Side-chain replacements in an antibody against exodeoxyribonuclease 7 small subunit

The target is exodeoxyribonuclease 7 small subunit from Candidatus Egerieicola.

Target sequence: MAQKKVSLEENLQTLETLVDQLEQGQLGLNESLELYQKGVKLVQSCEKQITQAKLKVTQISAQAEPESALPEGGEQG

Starting antibody Fv, numbered sequentially along each chain: VH: QVQLQESGPGLVKPSETLSLTCTVSGYPINDDDSWGWIRQPPGKGLEWIGSIAHLGITSYNPSLKTRVTISVDTSKNQFSLKLSSVTAADTAVYYCAREEFSYNYRTGVPSRNFVIWGQGTMVTVSS VL: QSALTQPPSASGSPGQSVTISCTGTSSDVGDLDTASWYQQHPGKAPKLMIYEVSKRPSGVPDRFSGSKSGNTASLTVSGLQAEDEADYYCSSYIRKLRTVFGGGTKLTVL

Predicted complex (target, then binder):
């Protein structure tokens, strides 16, 4: 049941290839439009992965800080 | 378990199109998968023909690029190779393979690994 | 694209170590960690033995090891056994979803 997850690194390689194909100018209009649409999807995927990585770094940094229980033993009483 | 099986004509006439299909069993193909075609002329080494990556993005060996088309048919759980305008030089055993990319953080360039191969099918180009 | 150069043959006696080289350029070997090695017995499909220069897939014995120095990747087979007699191919992923293979090395166990 494990589904393949495409890494950021793999997505970037695919995007670089796609951009190279568009820049070579060898494609017809329809093929270029299809490739461009796939490029938009790739960019969106990369942005999502980068955002998720930034969030995870923030979470790791917060977990590494000392627990900020009340510095003075705040007793209710 | 995932298994790959090549099928297609074993004999192709010069100038015609070589057409092969790889049937994938034990695994439903989807848009995130990557698949490759590799060939091996008799008594010679392996040559990467091309691959189809996620989203159907293809890449081809530059020496073959103008003659190669690779496609996926998810409804049949198959991917295919077409090589046009064949000559005797295209006589080879043709393999299909499942690809996996692995991370490398040092360079930012992942490794492409052909992790599962079909058994290969011999294609002879002869008049 | 760039060819990867392998010696056409290598040999060793049972129990010895043999190293097979795979030389390319900075752009296909030196600056990358994408070198892989495939073993192929006669009449059989290749099998992945080493990826990312030095990593072994599950099920590959640890007597198979990989390394890289400069523009040369190497496969070392230690404790050589009769079943190691096969053809060995290096490959490298060279960006933009392109792959190159070496010419292959026939390993003979004497």
């Amino acid at each position: 049941m494990a589904q393949k997850k495409v890494s950021l690194e793999e997505n970037l390689q695919t995007l670089e290839t796609l951009v190279d194909q568009l820049e070579q100018g060898q494609l017809g209009l329809n093929e270029s439009l299809e490739l461009y649409q796939k490029g938009v999807k790739l960019v969106q995927s990369c942005e999502k992965q980068i955002t998720q990585a930034k969030l995870k770094v923030t979470q790791i940094s917060a977990q590494a800080e000392p627990e900020s229980a009340l510095p003075e033993g705040g007793e209710q009483g | 378990q995932v298994q790959l099986q090549e099928s297609g004509p074993g004999l192709v006439k010069p100038s015609e199109t070589l057409s092969l299909t790889c049937t994938v069993s034990g695994y439903p193909i989807n848009d995130d998968d990557s698949w490759g075609w590799i060939r091996q002329p008799p008594g010679k080494g392996l040559e990467w023909i091309g691959s189809i990556a996620h989203l159907g993005i293809t890449s081809y060996n530059p020496s073959l690029k103008t003659r190669v088309t690779i496609s996926v048919d998810t409804s049949k759980n198959q991917f295919s190779l077409k090589l046009s305008s064949v000559t005797a030089a295209d006589t080879a055993v043709y393999y299909c393979a499942r690809e996996e990319f692995s991370y490398n953080y040092r360079t930012g360039v992942p490794s492409r690994n052909f992790v599962i191969w079909g058994q290969g099918t011999m294609v002879t180009v002869s008049s | 694209q760039s060819a990867l150069t392998q010696p056409p043959s290598a040999s060793g006696s049972p129990g010895q170590s043999v190293t097979i080289s795979c030389t390319g350029t900075s752009s296909d070997v030196g600056d990358l960690d994408t070198a892989s090695w495939y073993q192929q017995h006669p009449g059989k499909a290749p099998k992945l033995m080493i990826y990312e220069v030095s990593k072994r897939p599950s099920g590959v014995p640890d007597r198979f090891s990989g390394s890289k120095s400069g523009n040369t990747a190497s496969l070392t087979v230690s404790g050589l056994q009769a079943e190691d007699e096969a053809d060995y191919y290096c490959s490298s992923y060279i960006r933009k979803l392109r792959t190159v293979f070496g010419g292959g090395t026939k390993l003979t166990v004497l």

All structures and outcomes here are computed predictions, and none comes from an experiment.

1. Light-chain lysine 96 to glycine alters a CDR-L3 residue that forms a salt bridge with target Asp20, rests against Glu16 and makes backbone hydrogen bonds to Gln13 and Thr17. The result is a predicted loss, so the starting design remains the baseline. No reliable pose emerges, perhaps because this design depends on the lysine's charge pairing.

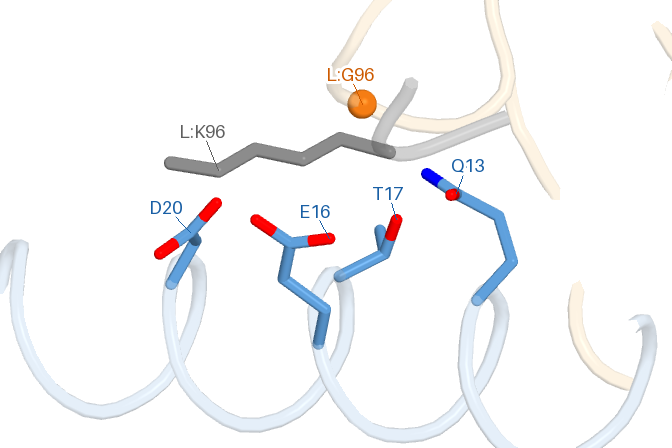
Light-chain lysine 96 to glycine near target Gln13, Glu16, Thr17 and Asp20, with old side chains in gray, new in orange and target residues in blue. These views use one predicted model apiece and draw its polar contacts as dashes; the text counts only contacts that most of the models share.

2. Heavy-chain tyrosine 103 to valine shrinks a CDR-H3 side chain lying against target Glu9. This variant is expected to be a stronger binder and becomes the baseline. Valine still meets Glu9, and heavy-chain Ile57 now reaches target Thr17, but these contacts do not clearly explain the gain.

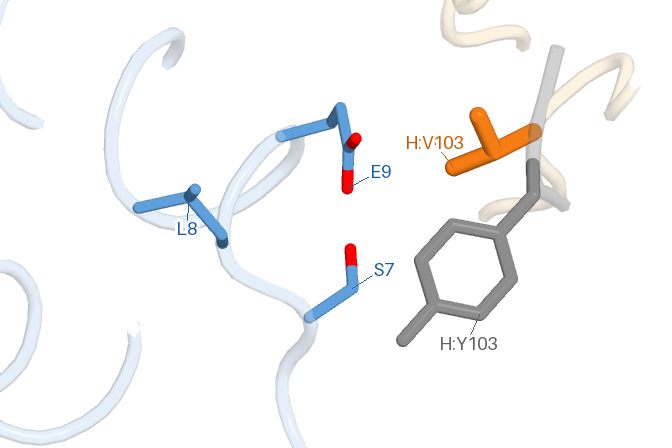
Heavy-chain tyrosine 103 to valine beside target Ser7, Leu8 and Glu9.

3. Three replacements come together: heavy-chain asparagine 30 to serine, light-chain aspartate 33 to asparagine and light-chain lysine 96 to glycine. Asn30 grazes target Gln3, Asp33 has no lasting contact, and Lys96 pairs with target Asp20. A large predicted loss follows, and the baseline stays. The pose is again uncertain; the missing salt bridge may contribute, though its effect is not isolated.

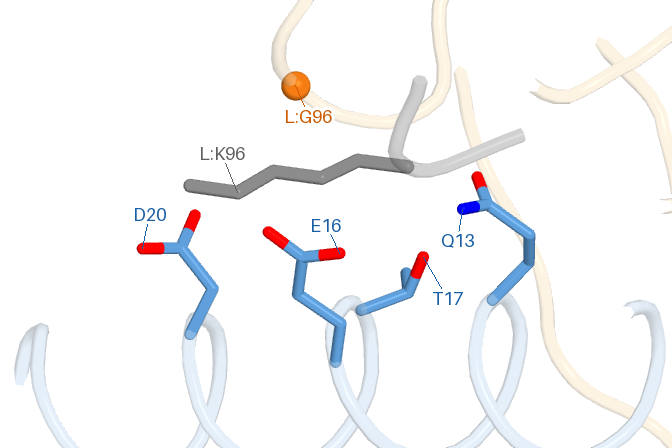
Light-chain lysine 96 to glycine, overlaid on the earlier pose, with target Gln13, Glu16, Thr17 and Asp20.

4. Heavy-chain phenylalanine 101 to tyrosine is paired with heavy-chain valine 103 to tyrosine. Phe101 sits against target Glu10 and Gln13, and Val103 against Glu9. The variant is expected to be a much weaker binder and is dropped. It cannot be placed with confidence. Since the starting design accommodates Tyr103, suspicion falls on the added hydroxyl at 101, which may not fit against the helix.

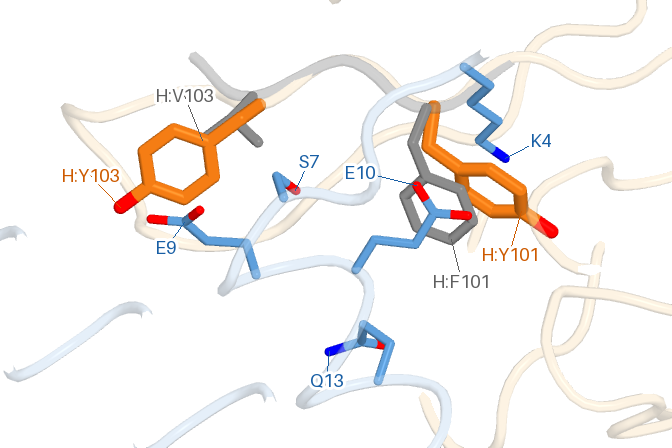
Heavy-chain phenylalanine 101 to tyrosine and valine 103 to tyrosine, overlaid on the earlier pose, with target Lys4, Ser7, Glu9, Glu10 and Gln13.

5. This variant combines heavy-chain glycine 56 to glutamate, heavy-chain arginine 112 to tyrosine and light-chain lysine 96 to glycine. Gly56 brushes target Lys38, Arg112 makes no stable contact, and Lys96 holds its salt bridge. The combination gives a predicted gain, and all three enter the baseline. Tyr112 lies against target Glu10 and hydrogen-bonds to it, while Glu56 and Gly96 make only glancing contact. Heavy-chain Tyr27 and Pro28 pick up the target's Gln3–Lys4 segment, although hydrogen bonds from heavy-chain Ser34 and His54 to target Lys4 and Asn11 disappear. The new contacts may offset the lost salt bridge, but no replacement can be credited alone.

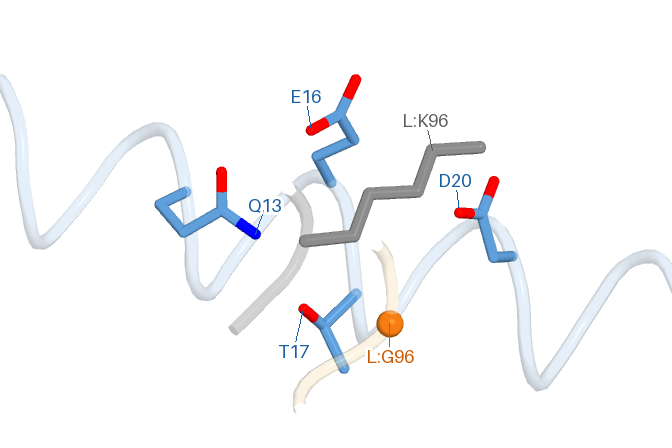
Light-chain lysine 96 to glycine facing target Gln13, Glu16, Thr17 and Asp20.

6. Heavy-chain arginine 106 to valine accompanies light-chain leucine 97 to glutamate. Arg106 has no lasting contact, and Leu97 only skims target Thr17. Predicted binding is essentially unchanged, and the baseline stands. Neither new residue engages the target, suggesting that both positions are now peripheral.

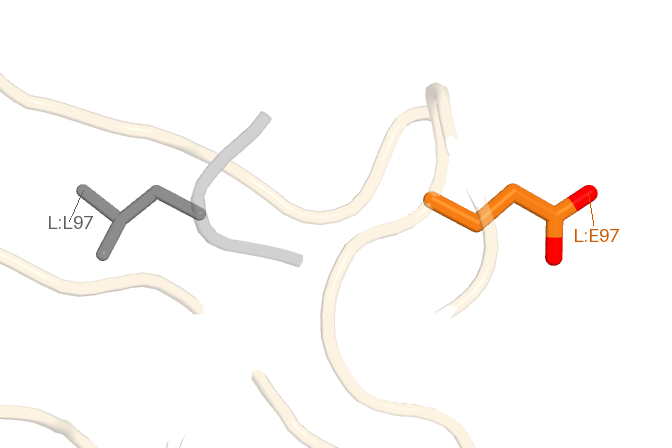
Light-chain leucine 97 to glutamate, with the earlier binder overlaid on the new pose and no target residue near enough to draw.

7. Heavy-chain histidine 54 to glutamine changes a CDR-H2 residue nestled among target Val6, Glu10, Asn11 and Thr14, with a hydrogen bond to Thr14. The prediction is a tie, so histidine stays. Glutamine keeps Val6 and the Thr14 bond, gives up Glu10 and hydrogen-bonds to Asn11. Its amide can apparently do similar polar work to the histidine ring.

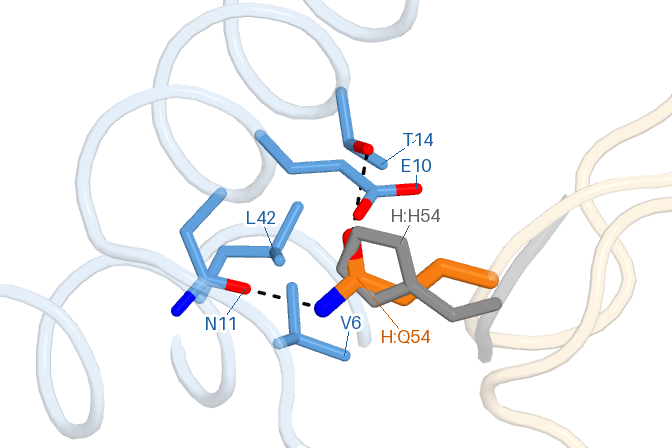
Heavy-chain histidine 54 to glutamine among target Val6, Glu10, Asn11, Thr14 and Leu42.

8. Here the replacements are heavy-chain leucine 55 to methionine, heavy-chain proline 110 to asparagine and light-chain glycine 96 to phenylalanine. Leu55 touches target Leu42 and bonds through its backbone to Lys38, Pro110 rests on Gln13, and Gly96 grazes Gln13 and Thr17. Predicted binding holds level, and none is kept. Met55 adds packing against target Lys38 and Lys41, and Phe96 covers Glu16, Thr17 and Asp20, but Asn110 loosens its hold on Gln13. These effects may cancel, or each may be small.

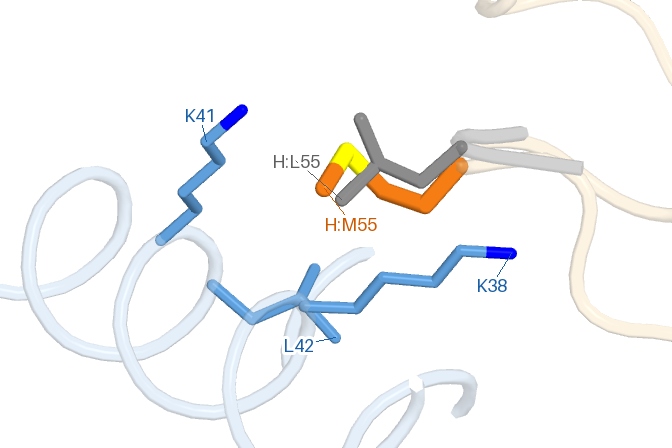
Heavy-chain leucine 55 to methionine beside target Lys38, Lys41 and Leu42.

9. The heavy chain receives glycine 26 to leucine, tyrosine 105 to arginine and tyrosine 112 to valine. Gly26 brushes target Met1, Tyr105 has no stable contact, and Tyr112 packs and hydrogen-bonds with target Glu10. The predicted loss is large, leaving the baseline in place. No dependable pose is found. Valine lacks tyrosine's reach and hydroxyl, making position 112 a plausible cause, though the others may contribute.

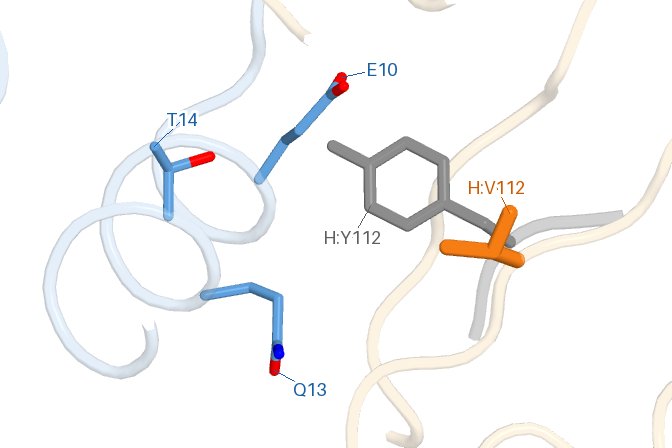
Heavy-chain tyrosine 112 to valine, overlaid on the earlier pose, with target Glu10, Gln13 and Thr14.

10. Heavy-chain valine 103 to tyrosine is combined with light-chain aspartate 33 to asparagine. Val103 touches target Glu9, while Asp33 in CDR-L1 has no steady partner. This pair is expected to be a stronger binder, and both join the baseline. Tyr103 keeps the Glu9 contact, and neighboring heavy-chain Tyr105 now packs against that glutamate and hydrogen-bonds to it. Asn33 makes no lasting contact, but removing a negative charge may suit this acidic helix. Given variant 2, the preference at 103 may depend on its surroundings.

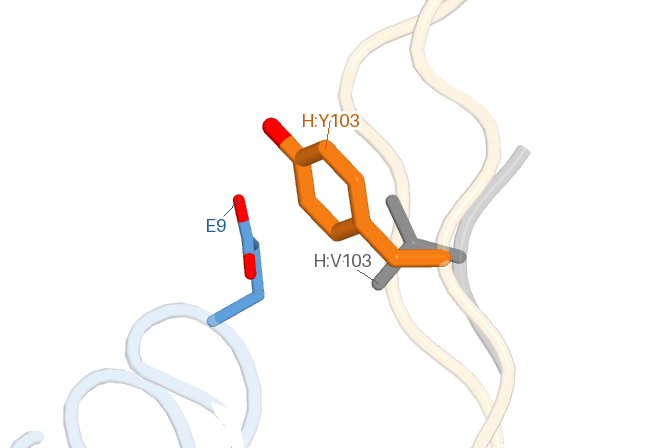
Heavy-chain valine 103 to tyrosine beside target Glu9.

11. Heavy-chain phenylalanine 101 to leucine comes with heavy-chain tyrosine 105 to methionine. Phe101 spans target Glu9, Glu10 and Gln13, and Tyr105 bonds to Glu9. A much weaker binder is predicted, so both aromatics stay. Leu101 no longer reaches Gln13, Met105 scarcely meets Glu9, and heavy-chain His54 loses its bond to target Thr14 while gaining one to Asn11. Losing ring surface and a hydroxyl probably loosens CDR-H3's grip.

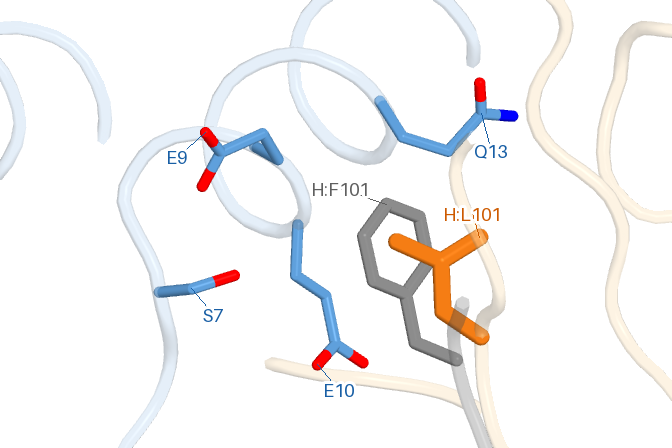
Heavy-chain phenylalanine 101 to leucine near target Ser7, Glu9, Glu10 and Gln13.

12. Heavy-chain leucine 55 to valine shortens the side chain resting on target Leu42, at a residue whose backbone bonds to Lys38. No real change is predicted, and leucine is retained. Valine preserves both interactions, so a smaller hydrophobic group seems sufficient.

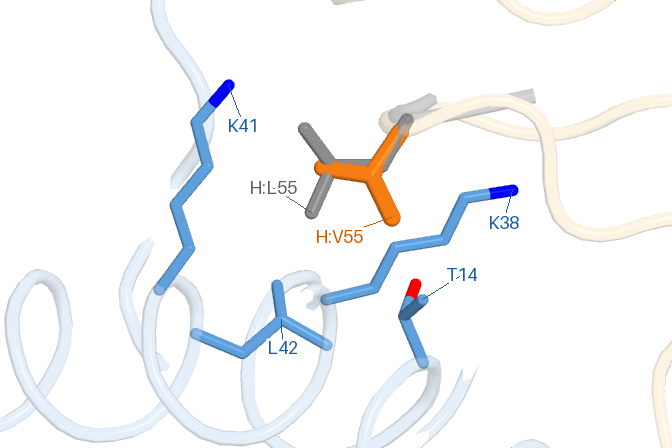
Heavy-chain leucine 55 to valine near target Thr14, Lys38, Lys41 and Leu42.

13. This variant carries heavy-chain tyrosine 103 to leucine, light-chain tyrosine 93 to glutamate and light-chain leucine 97 to lysine. Tyr103 contacts target Glu9, Tyr93 packs and hydrogen-bonds with Gln13, and Leu97 skims Gln13 and Thr17. It shows a large predicted loss and is set aside. Leu103 still touches Glu9, but Glu93 and Lys97 find no partner, and heavy-chain Tyr105 loses its Glu9 bond. Trading the ring at 93 for a negative charge near an acidic helix is a likely contributor.

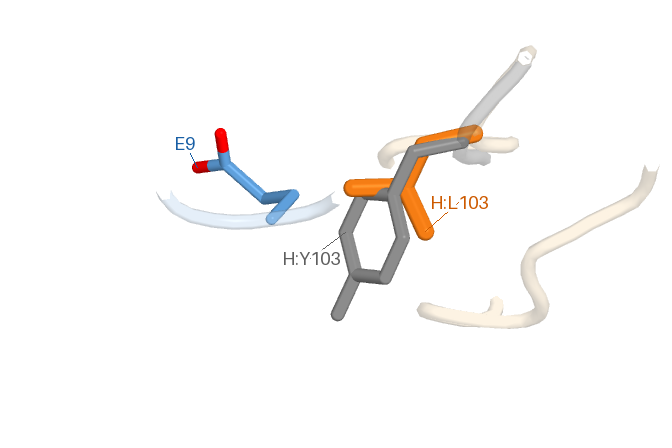
Heavy-chain tyrosine 103 to leucine beside target Glu9.

14. Heavy-chain serine 34 to threonine joins heavy-chain leucine 55 to tyrosine. Ser34 lightly touches target Lys4 and Glu10, while Leu55 meets Lys38 and Leu42. Predicted binding is comparable, and the baseline holds. Thr34 stays marginal, and Tyr55 keeps the backbone bond and Leu42 contact while adding target Lys41. The site appears to have room for a ring without rewarding it.

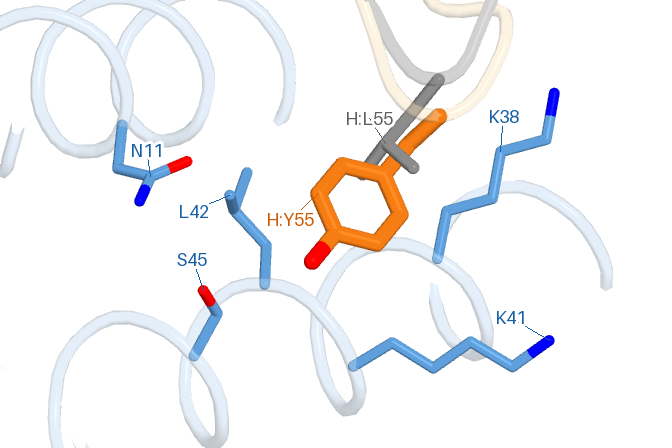
Heavy-chain leucine 55 to tyrosine near target Asn11, Lys38, Lys41, Leu42 and Ser45.

15. Heavy-chain leucine 55 to threonine is tried with heavy-chain phenylalanine 101 to methionine. Leu55 contacts target Lys38 and Leu42, and Phe101 covers Glu9, Glu10 and Gln13. The variant is expected to be a far weaker binder, and neither replacement is kept. Its pose is unresolved. Position 55 has tolerated several shapes, which points toward the lost ring at 101, although polar threonine could also suit Leu42 poorly.

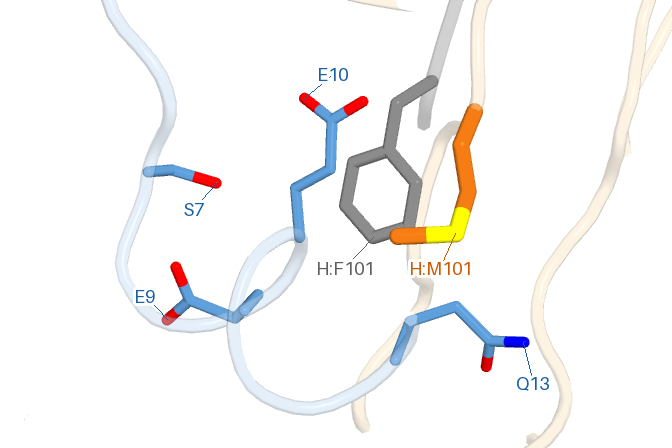
Heavy-chain phenylalanine 101 to methionine, overlaid on the earlier pose, with target Ser7, Glu9, Glu10 and Gln13.

The best design overall is variant 10, expected to be a much stronger binder than the start, with moderate confidence in its modelled interface. It differs by heavy-chain Glu56 and Tyr112 and light-chain Asn33 and Gly96.

Final sequence: VH: QVQLQESGPGLVKPSETLSLTCTVSGYPINDDDSWGWIRQPPGKGLEWIGSIAHLEITSYNPSLKTRVTISVDTSKNQFSLKLSSVTAADTAVYYCAREEFSYNYRTGVPSYNFVIWGQGTMVTVSS VL: QSALTQPPSASGSPGQSVTISCTGTSSDVGDLNTASWYQQHPGKAPKLMIYEVSKRPSGVPDRFSGSKSGNTASLTVSGLQAEDEADYYCSSYIRGLRTVFGGGTKLTVL

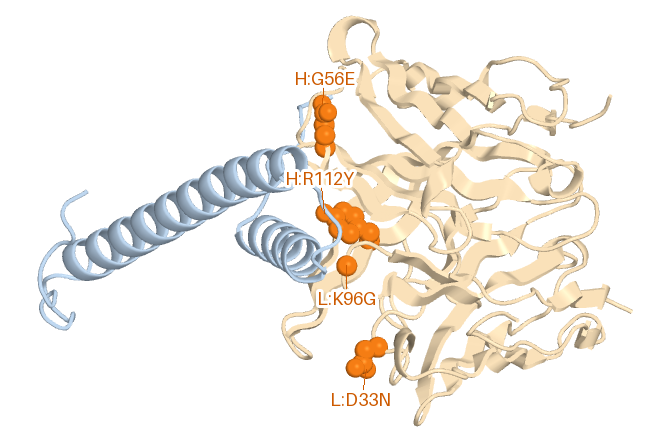
The final complex, with the target in pale blue, the binder in pale orange and side chains that differ from the start as orange spheres.

The predictions favor aromatic side chains along the target's Glu9, Glu10 and Gln13. Heavy-chain Phe101 spans all three, while heavy-chain Tyr105 and Tyr112 and light-chain Tyr93 each offer a ring for packing and a hydrogen bond, to Glu9, Glu10 and Gln13 respectively. Every variant that replaces one of these four gives a large predicted loss, even with tyrosine at 101, though always alongside other replacements.

Around that core, heavy-chain 54 suits a hydrogen-bonding histidine or glutamine near target Thr14. Heavy-chain 55 accepts hydrophobic or aromatic groups of varied size against target Leu42, with its backbone bonding to Lys38. Heavy-chain Tyr27, Pro28, Asn30 and Asp32 hold the target's N-terminal segment, and light-chain Arg95 supplies positive charge to target Glu16 and Asp20. The predictions argue against stripping the core rings, placing an acid at light-chain 93, or removing light-chain Lys96 without compensating contacts elsewhere.